# Antibody substitutions against a phosphonate transporter

Target, a phosphonate transporter from Pseudomonadota: MLLGSTPEDLDQLPFGVIGFDREGIVRQYNAWEAKAAGLTQSRVIGQPLFTSVAPCMNNYLVAQRFEDAAGDKQALDRTLPYVLTLRMRPTKVLLRLLAPAVPDRRFVLVQWTP

Starting antibody, with heavy (HC) and light (LC) chains each numbered sequentially: VH: QVQLQESGAEVMKPGASVKISCKATGYTFGNNIMEWVKQRPGHGLEWIGEINPDKGKIYYNEKFKGKATFTADTSSNTAYMQLSSLTSEDSAVYYCARRGFQRNYWGQGTTLTVSS VL: DIELTQSPATLSVTPGDSVSLSCRASQSVYDALHWYQQKSHESPRLLIKYADDLASGIPSRFSGSGSGTDFTLSINSVETEDFGMYFCQQASTSQHTFGGGTKLEIK

The two are predicted to dock like this:
Amino acid sequence: MLLGSTPEDLDQLPFGVIGFDREGIVRQYNAWEAKAAGLTQSRVIGQPLFTSVAPCMNNYLVAQRFEDAAGDKQALDRTLPYVLTLRMRPTKVLLRLLAPAVPDRRFVLVQWTP
Amino acid sequence: QVQLQESGAEVMKPGASVKISCKATGYTFGNNIMEWVKQRPGHGLEWIGEINPDKGKIYYNEKFKGKATFTADTSSNTAYMQLSSLTSEDSAVYYCARRGFQRNYWGQGTTLTVSS
Amino acid sequence: DIELTQSPATLSVTPGDSVSLSCRASQSVYDALHWYQQKSHESPRLLIKYADDLASGIPSRFSGSGSGTDFTLSINSVETEDFGMYFCQQASTSQHTFGGGTKLEIK
Repeated sequence: MLLGSTPEDLDQLPFGVIGFDREGIVRQYNAWEAKAAGLTQSRVIGQPLFTSVAPCMNNYLVAQRFEDAAGDKQALDRTLPYVLTLRMRPTKVLLRLLAPAVPDRRFVLVQWTP
Repeated sequence: QVQLQESGAEVMKPGASVKISCKATGYTFGNNIMEWVKQRPGHGLEWIGEINPDKGKIYYNEKFKGKATFTADTSSNTAYMQLSSLTSEDSAVYYCARRGFQRNYWGQGTTLTVSS
Repeated sequence: DIELTQSPATLSVTPGDSVSLSCRASQSVYDALHWYQQKSHESPRLLIKYADDLASGIPSRFSGSGSGTDFTLSINSVETEDFGMYFCQQASTSQHTFGGGTKLEIK
């Protein structure tokens, strides 16, 4: 589904979509997430996700979980409540972490629920 | 099949150092974090820390900083933990464990006895 | 450090009973709470990862629930091979911690 979606399709979704490659480089970043994070899509695409774009997710709950799954060549599909720190403002969200067993592309979906 | 083989039991005097090895087979050694865990009788399990063998990133439990030192040799697929300045409090069983997503694999444990 | 308090310390049961073991964290660990079993003279064995996800090869009579600070390991119809120690572990930060354990013993 997400792999076959155009940027325009992703921009129509009512939640944030972040796609990143094997090296952790952002390859999809939809309009919802760009607006919510206060970032520009063109500035984000091509940047390292966990060191530049969303360092608040560079932890054992998100980044390391993706790495552990990749190390075992296991698929990941897990939703967890999370607190994002956007521009120093903590916000409760639901994160969905997605990776195929052989990950060319992985995703973080961000559902903004009050 | 994933297997972790630890070095044999050690009897040491206070003040000495010991190096425990953990040889890994059955997977690509650098793909997974290797953890170290201490178990004293009646004290449960204590996490000592972890090493990423591929990237060299190490985290220590604050209680074990200065006590434990991790290394890894990717050419021999072996992780090492050195314990320095041994005291009787270091007498325990020490496990290596490969972190995994669906399962962890544990070594058989290395018994360390420190006695004067 | 995040403290994990397991209760009860000892649980005496008859095979066939269903039981629940508690693990309480001193602050939220989200879903990063794992359960291990350790039988006498054996290495620990992962039962449940991330609160409720059954590890490979673990019988379906084991299940986990909870999030945040309160977690439960349930065993539906305890079997004789289930007696031993049960530990919870939090891995939400780079400072992992284990609970003190619950001993499950035959009544």

All structures and binding effects here are computed and would need confirming by experiment.

## Step 1: HC I33Y, HC Q102K, LC Y30I

Problem: HC Ile33 grazes target Gln64, HC Gln102 packs against target Gln74, and LC Tyr30 against target Leu61. How do these substitutions affect the predicted thermodynamic favourability of binding?

Solution: It goes up, making this variant the incumbent. Tyr33 packs against Gln64, Lys102's backbone hydrogen-bonds to target Asp72, and Ile30 reaches target Leu61, Leu80 and Pro81. HC Arg99 gains a salt bridge to target Asp68. Fuller packing probably contributes.

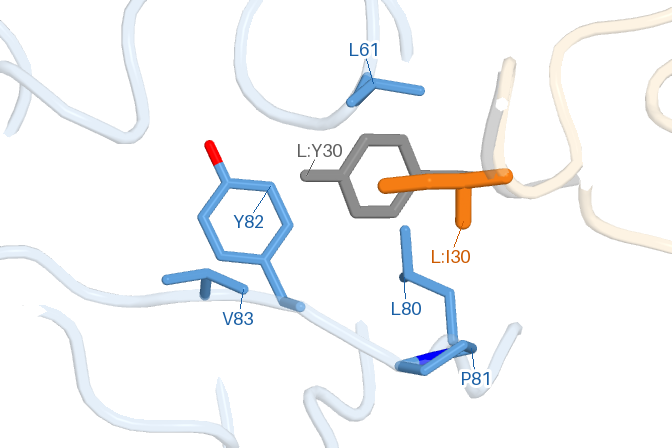
LC Y30I near target Leu61, Leu80 and Pro81, with the old side chain gray, the new orange and target residues blue. Only one of the repeated predictions is pictured each time, with dashes for its possible hydrogen bonds; the description keeps to bonds found in a majority of the models.

## Step 2: HC D54K, HC F101Y

Problem: HC Asp54 has no stable contact. HC Phe101 lies against target Arg65, Asp68, Ala69, Asp72, Gln74 and Leu76. Do the substitutions help or hurt predicted binding?

Solution: They help, and both carry forward. Tyr101 keeps the same partners and Lys54 finds none, while HC Asn31 and Asn32 gain hydrogen bonds to target Gln64 and Asp68. Added positive charge may suit this acidic helix.

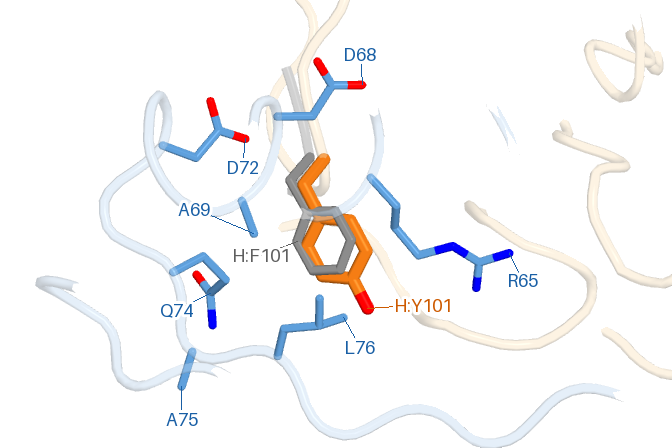
HC F101Y beside target Arg65, Asp68, Asp72 and Leu76.

## Step 3: LC H34F, LC D52S

Problem: LC His34 hydrogen-bonds to target Tyr60, and LC Asp52 forms a salt bridge with target Arg78. Are these substitutions expected to increase affinity?

Solution: No; a decrease is expected. Phe34 loses contact and Ser52 only brushes Arg78. Removing a hydrogen bond and a charge pair is the likely cost.

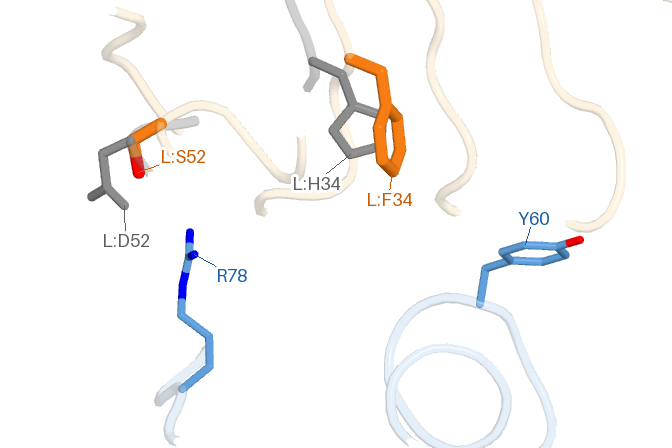
LC D52S and H34F with target Tyr60 and Arg78.

## Step 4: LC D31N, LC K49R, LC S56F

Problem: LC Asp31 pairs with target Arg65 and Arg78, LC Lys49 grazes target Tyr60, and LC Ser56 has no lasting contact. Is the variant predicted to bind more firmly than the incumbent?

Solution: No, less firmly. Neutral Asn31 trades two salt bridges for a hydrogen bond to Arg65, which probably explains the decline. Arg49 and Phe56 find no steady partners.

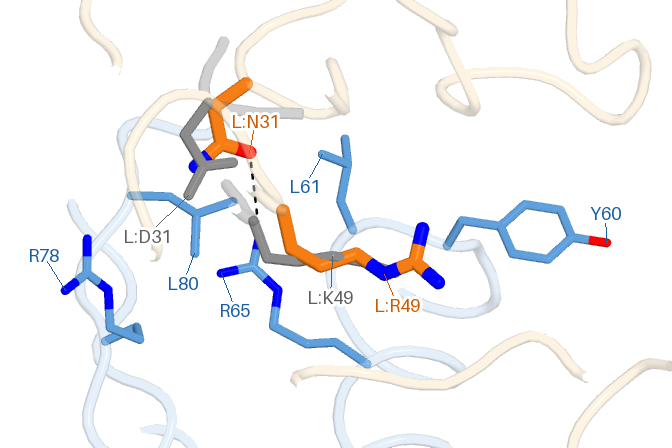
LC D31N and K49R near target Tyr60, Arg65 and Arg78.

## Step 5: HC N31H, HC R98G, HC R99S

Problem: HC Asn31's backbone bonds to target Gln64. HC Arg98 and Arg99 form salt bridges with target Asp72 and Asp68, respectively. What happens to the computed favourability of binding?

Solution: It goes down sharply. Gly98 and Ser99 lose contact, and His31 merely skims target Gly71. The helix's aspartates appear to need their positive partners.

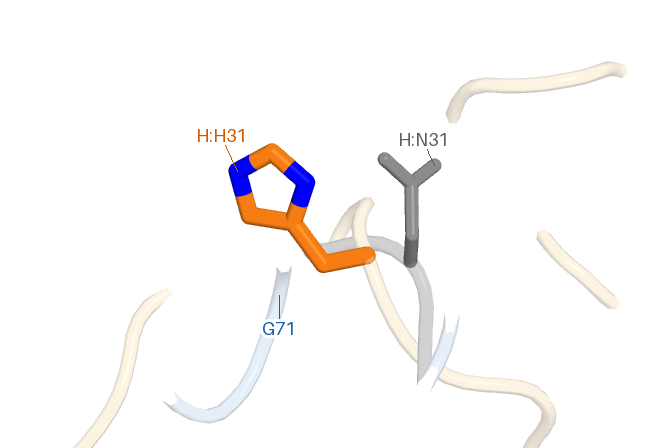
HC N31H near target Gly71, with the old binder laid onto the new pose.

## Step 6: HC Y33Q, LC D31I, LC A32Y

Problem: HC Tyr33 packs against target Gln64, LC Asp31 pairs with target Arg65 and Arg78, and LC Ala32 grazes target Leu61. Does this trio help or hurt modelled binding?

Solution: It hurts badly, and the complex cannot be modelled reliably. Lost charge at LC 31 and crowding at LC 32 are plausible, unconfirmed causes.

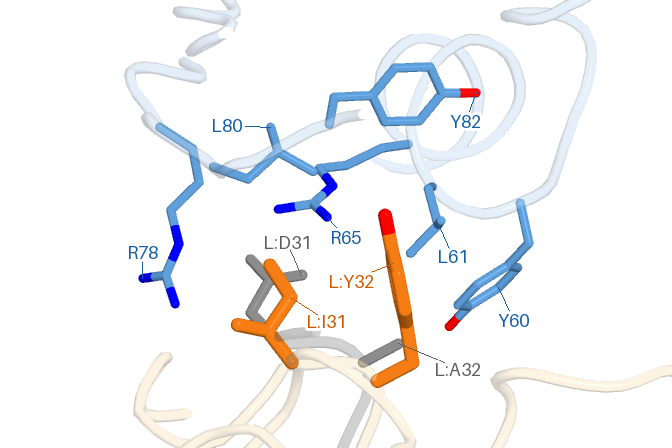
LC D31I and A32Y laid onto the earlier pose, near target Leu61, Arg65 and Arg78.

## Step 7: HC N32Y, HC Y33F, LC I30Y

Problem: HC Asn32 hydrogen-bonds to target Asp68, HC Tyr33 meets target Gln64, and LC Ile30 covers target Leu80 and Pro81. Is higher affinity expected after these substitutions?

Solution: No, lower. Tyr32 engages target Gly71 instead, Phe33 scarcely reaches Gln64, and Tyr30 packs only against target Leu61. Branched isoleucine may fit the nonpolar Leu80–Pro81 patch better.

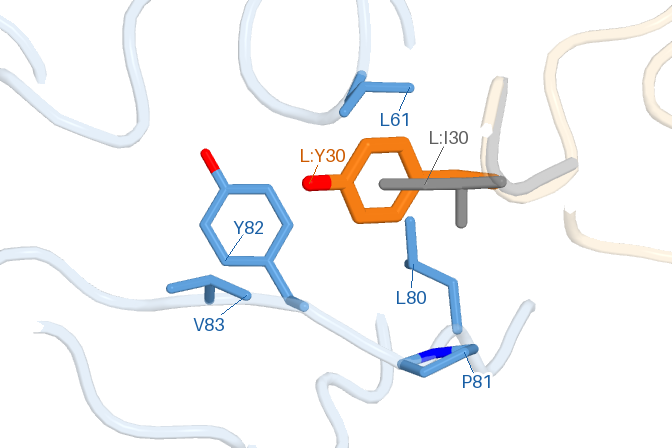
LC I30Y beside target Leu61, Leu80 and Pro81.

## Step 8: LC D31E, LC D53F, LC S56A

Problem: LC Asp31 bridges target Arg65 and Arg78, LC Asp53 brushes Arg78, and LC Ser56 lacks a partner. Do these substitutions leave the target more firmly held in the prediction?

Solution: No, less firmly, and the incumbent stays. Glu31 keeps both salt bridges, Phe53 still only brushes Arg78, and Ala56 stays free. Losing negative charge near Arg78 may matter, but the contacts give no clear explanation.

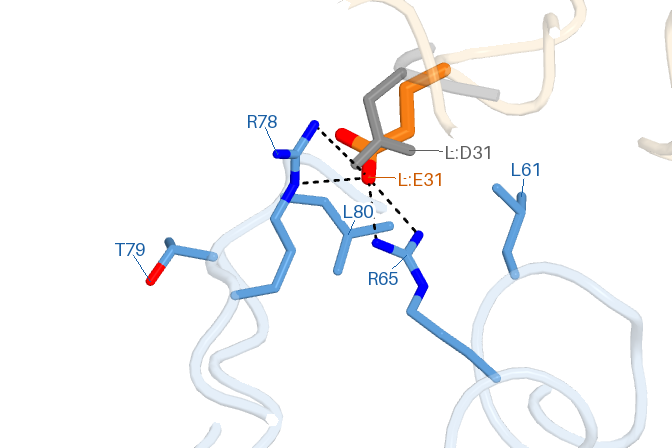
LC D31E with target Arg65, Arg78 and Leu80.

## Step 9: HC R103N, LC A32F

Problem: HC Arg103 packs against and hydrogen-bonds to target Asp72, while LC Ala32 grazes target Leu61. How is predicted binding favourability affected?

Solution: It falls steeply. Asn103 loses its bond to Asp72's backbone. Phe32 packs against target Tyr60, Leu61 and Arg65, yet contacts elsewhere disappear, suggesting that the ring displaces its neighbours. Lost positive charge could also contribute.

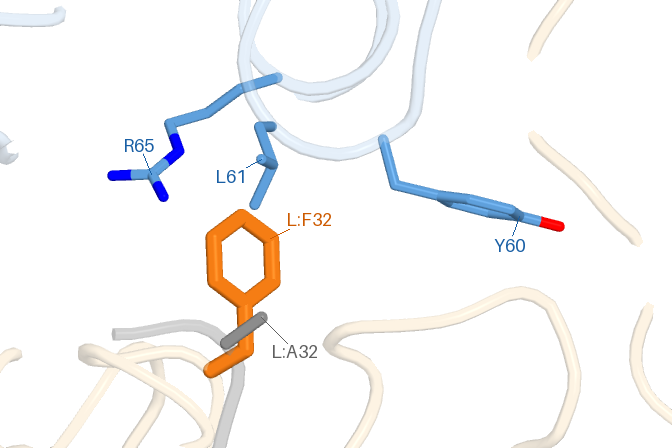
LC A32F among target Tyr60, Leu61 and Arg65.

## Step 10: HC Y33F, HC P53L, HC N104E

Problem: HC Tyr33 rests against target Gln64, while HC Pro53 and Asn104 make no steady contact. Do the substitutions help or hurt predicted affinity?

Solution: Neither, so the incumbent stays. Phe33 preserves the packing, and Leu53 and Glu104 stay unengaged. The ring at HC 33 seems to matter more than its hydroxyl.

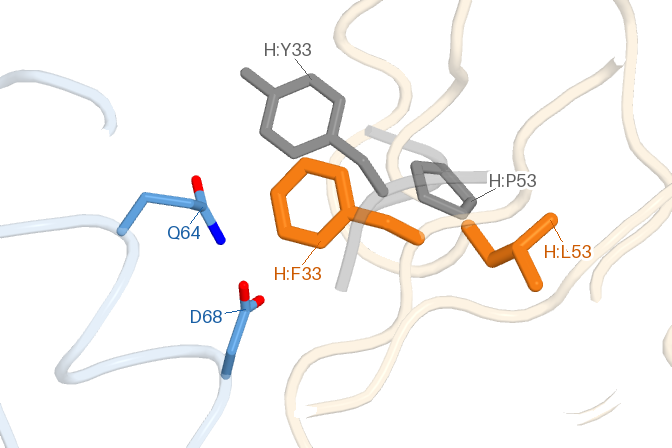
HC Y33F and P53L with target Gln64 and Asp68.

## Step 11: HC N32H, HC K57R, LC D53E

Problem: HC Asn32 bonds to target Asp68, HC Lys57 lacks a partner, and LC Asp53 brushes target Arg78. Are these substitutions expected to raise affinity?

Solution: Yes, an increase is expected, and this becomes the incumbent. His32 packs against target Gly71 and bonds to its backbone, while Arg57 stays free. Glu53 forms a salt bridge with Arg78, probably through its longer reach. No single substitution can take the credit.

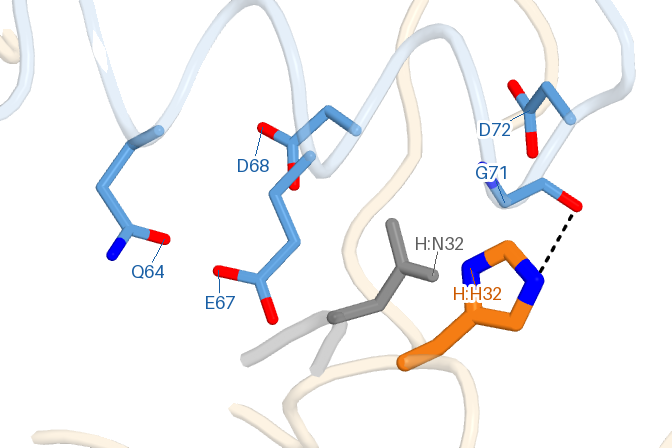
HC N32H near target Asp68, Gly71 and Asp72.

## Step 12: HC Y101R, HC K102R, LC D52A

Problem: HC Tyr101 spans the target surface from Arg65 to Leu76, HC Lys102 contacts target Asp72 and Gln74, and LC Asp52 pairs with target Arg78. Is the variant's modelled grip firmer than the incumbent's?

Solution: No, far weaker, with no dependable binding geometry. Losing both a broadly packed ring and a salt bridge is a likely cause.

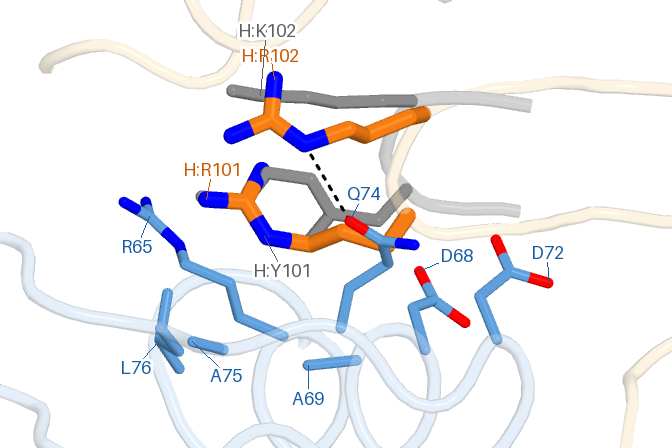
HC Y101R and K102R near target Asp68, Asp72, Gln74 and Leu76.

## Step 13: HC N52Y, LC A32N

Problem: HC Asn52 grazes target Glu67, and LC Ala32 grazes target Leu61. Which way does the computed favourability of binding move?

Solution: It goes down. Tyr52 has no stable contact, although Asn32 packs against Leu61 and bonds to target Tyr60's backbone. Burying a polar amide may cost more than that bond returns.

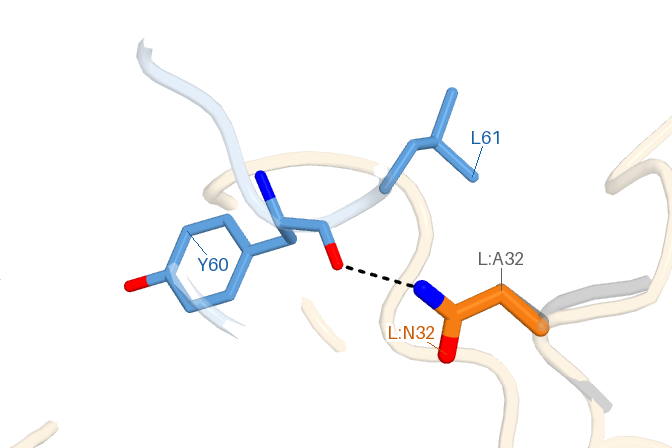
LC A32N beside target Tyr60 and Leu61.

## Step 14: HC N52Y, LC A32N, LC S94P

Problem: HC Asn52, LC Ala32 and LC Ser94 lightly touch target Glu67, Leu61 and Tyr60, respectively. Does this combination help or hurt predicted binding?

Solution: It hurts. Asn32 repeats its contacts, Tyr52 skims Glu67, and Pro94 packs against Tyr60. That extra packing apparently cannot offset the other two substitutions.

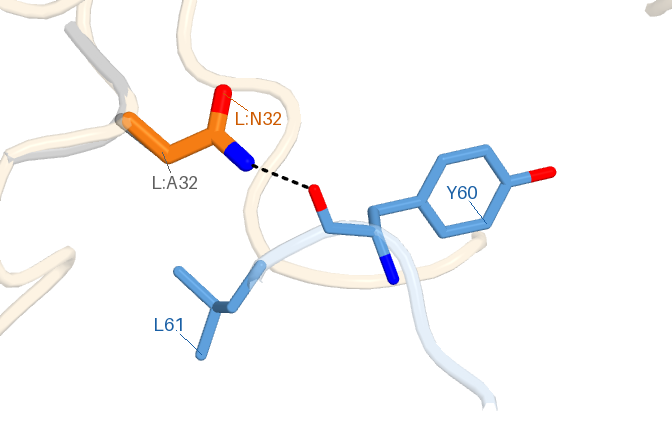
LC A32N with target Tyr60 and Leu61.

## Step 15: HC R103K, LC Y50W

Problem: HC Arg103 holds target Asp72. LC Tyr50 packs against target Arg65 and bonds through its backbone to target Arg78. Is an affinity gain expected?

Solution: No; little change is expected, and the incumbent remains. Lys103 keeps its charge and most Asp72 contacts. Trp50 adds packing against target Tyr60 and Leu61, but HC Glu50 loses Tyr60, so gains and losses may cancel.

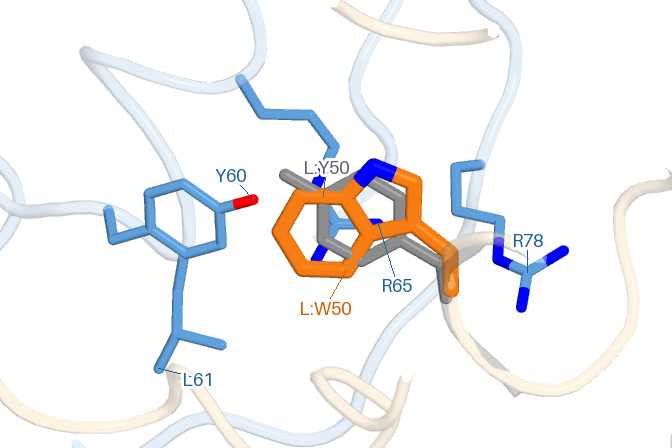
LC Y50W among target Tyr60, Leu61, Arg65 and Arg78.

## Step 16: HC N52Y, HC R103N, LC S92A

Problem: HC Asn52 grazes target Glu67, HC Arg103 holds target Asp72, and LC Ser92 brushes target Tyr60 and Leu61. Is the target predicted to be bound more firmly than by the incumbent?

Solution: No, less firmly. Asn103 hydrogen-bonds to Asp72 but loses the packing and charge, a plausible cost. Ala92 brushes only Leu61. Tyr52 just skims Glu67 and, present in three losing variants, is also suspect.

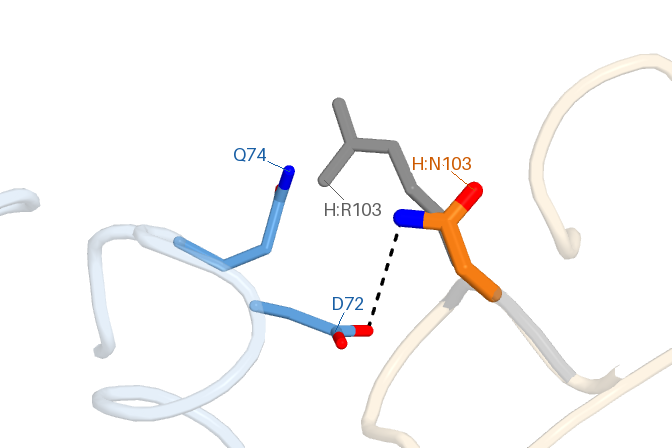
HC R103N near target Asp72 and Gln74.

## What this target wants

The best design comes from step 11 and is predicted to bind far better than the start. It carries HC N32H, I33Y, D54K, K57R, F101Y and Q102K, plus LC Y30I and D53E.

Final sequence: VH: QVQLQESGAEVMKPGASVKISCKATGYTFGNHYMEWVKQRPGHGLEWIGEINPKKGRIYYNEKFKGKATFTADTSSNTAYMQLSSLTSEDSAVYYCARRGYKRNYWGQGTTLTVSS VL: DIELTQSPATLSVTPGDSVSLSCRASQSVIDALHWYQQKSHESPRLLIKYADELASGIPSRFSGSGSGTDFTLSINSVETEDFGMYFCQQASTSQHTFGGGTKLEIK

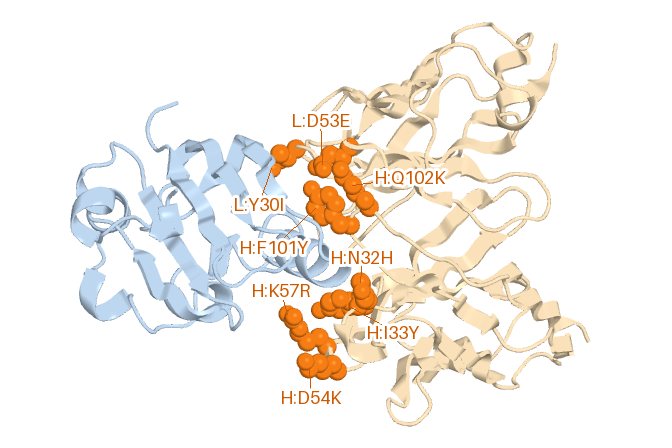
The final complex, target pale blue and binder pale orange, with side chains that differ from the start as orange spheres.

The predictions favour matching two oppositely charged patches. Target Asp68 and Asp72 suit arginines at HC 99 and 98, with arginine or lysine at HC 103. Target Arg65 and Arg78 suit an acid at LC 31, and Arg78 also takes LC Asp52 and Glu53.

For packing, they favour aromatic rings at HC 101, HC 33 and LC 50, HC His32 against target Gly71, and LC Ile30 against target Leu80 and Pro81. HC Glu50 and LC His96 hold target Tyr60.

Although substitutions are tested only in groups, the predictions argue against neutralising the charge pairs, removing the ring at HC 101, enlarging LC Ala32 or placing tyrosine at HC 52.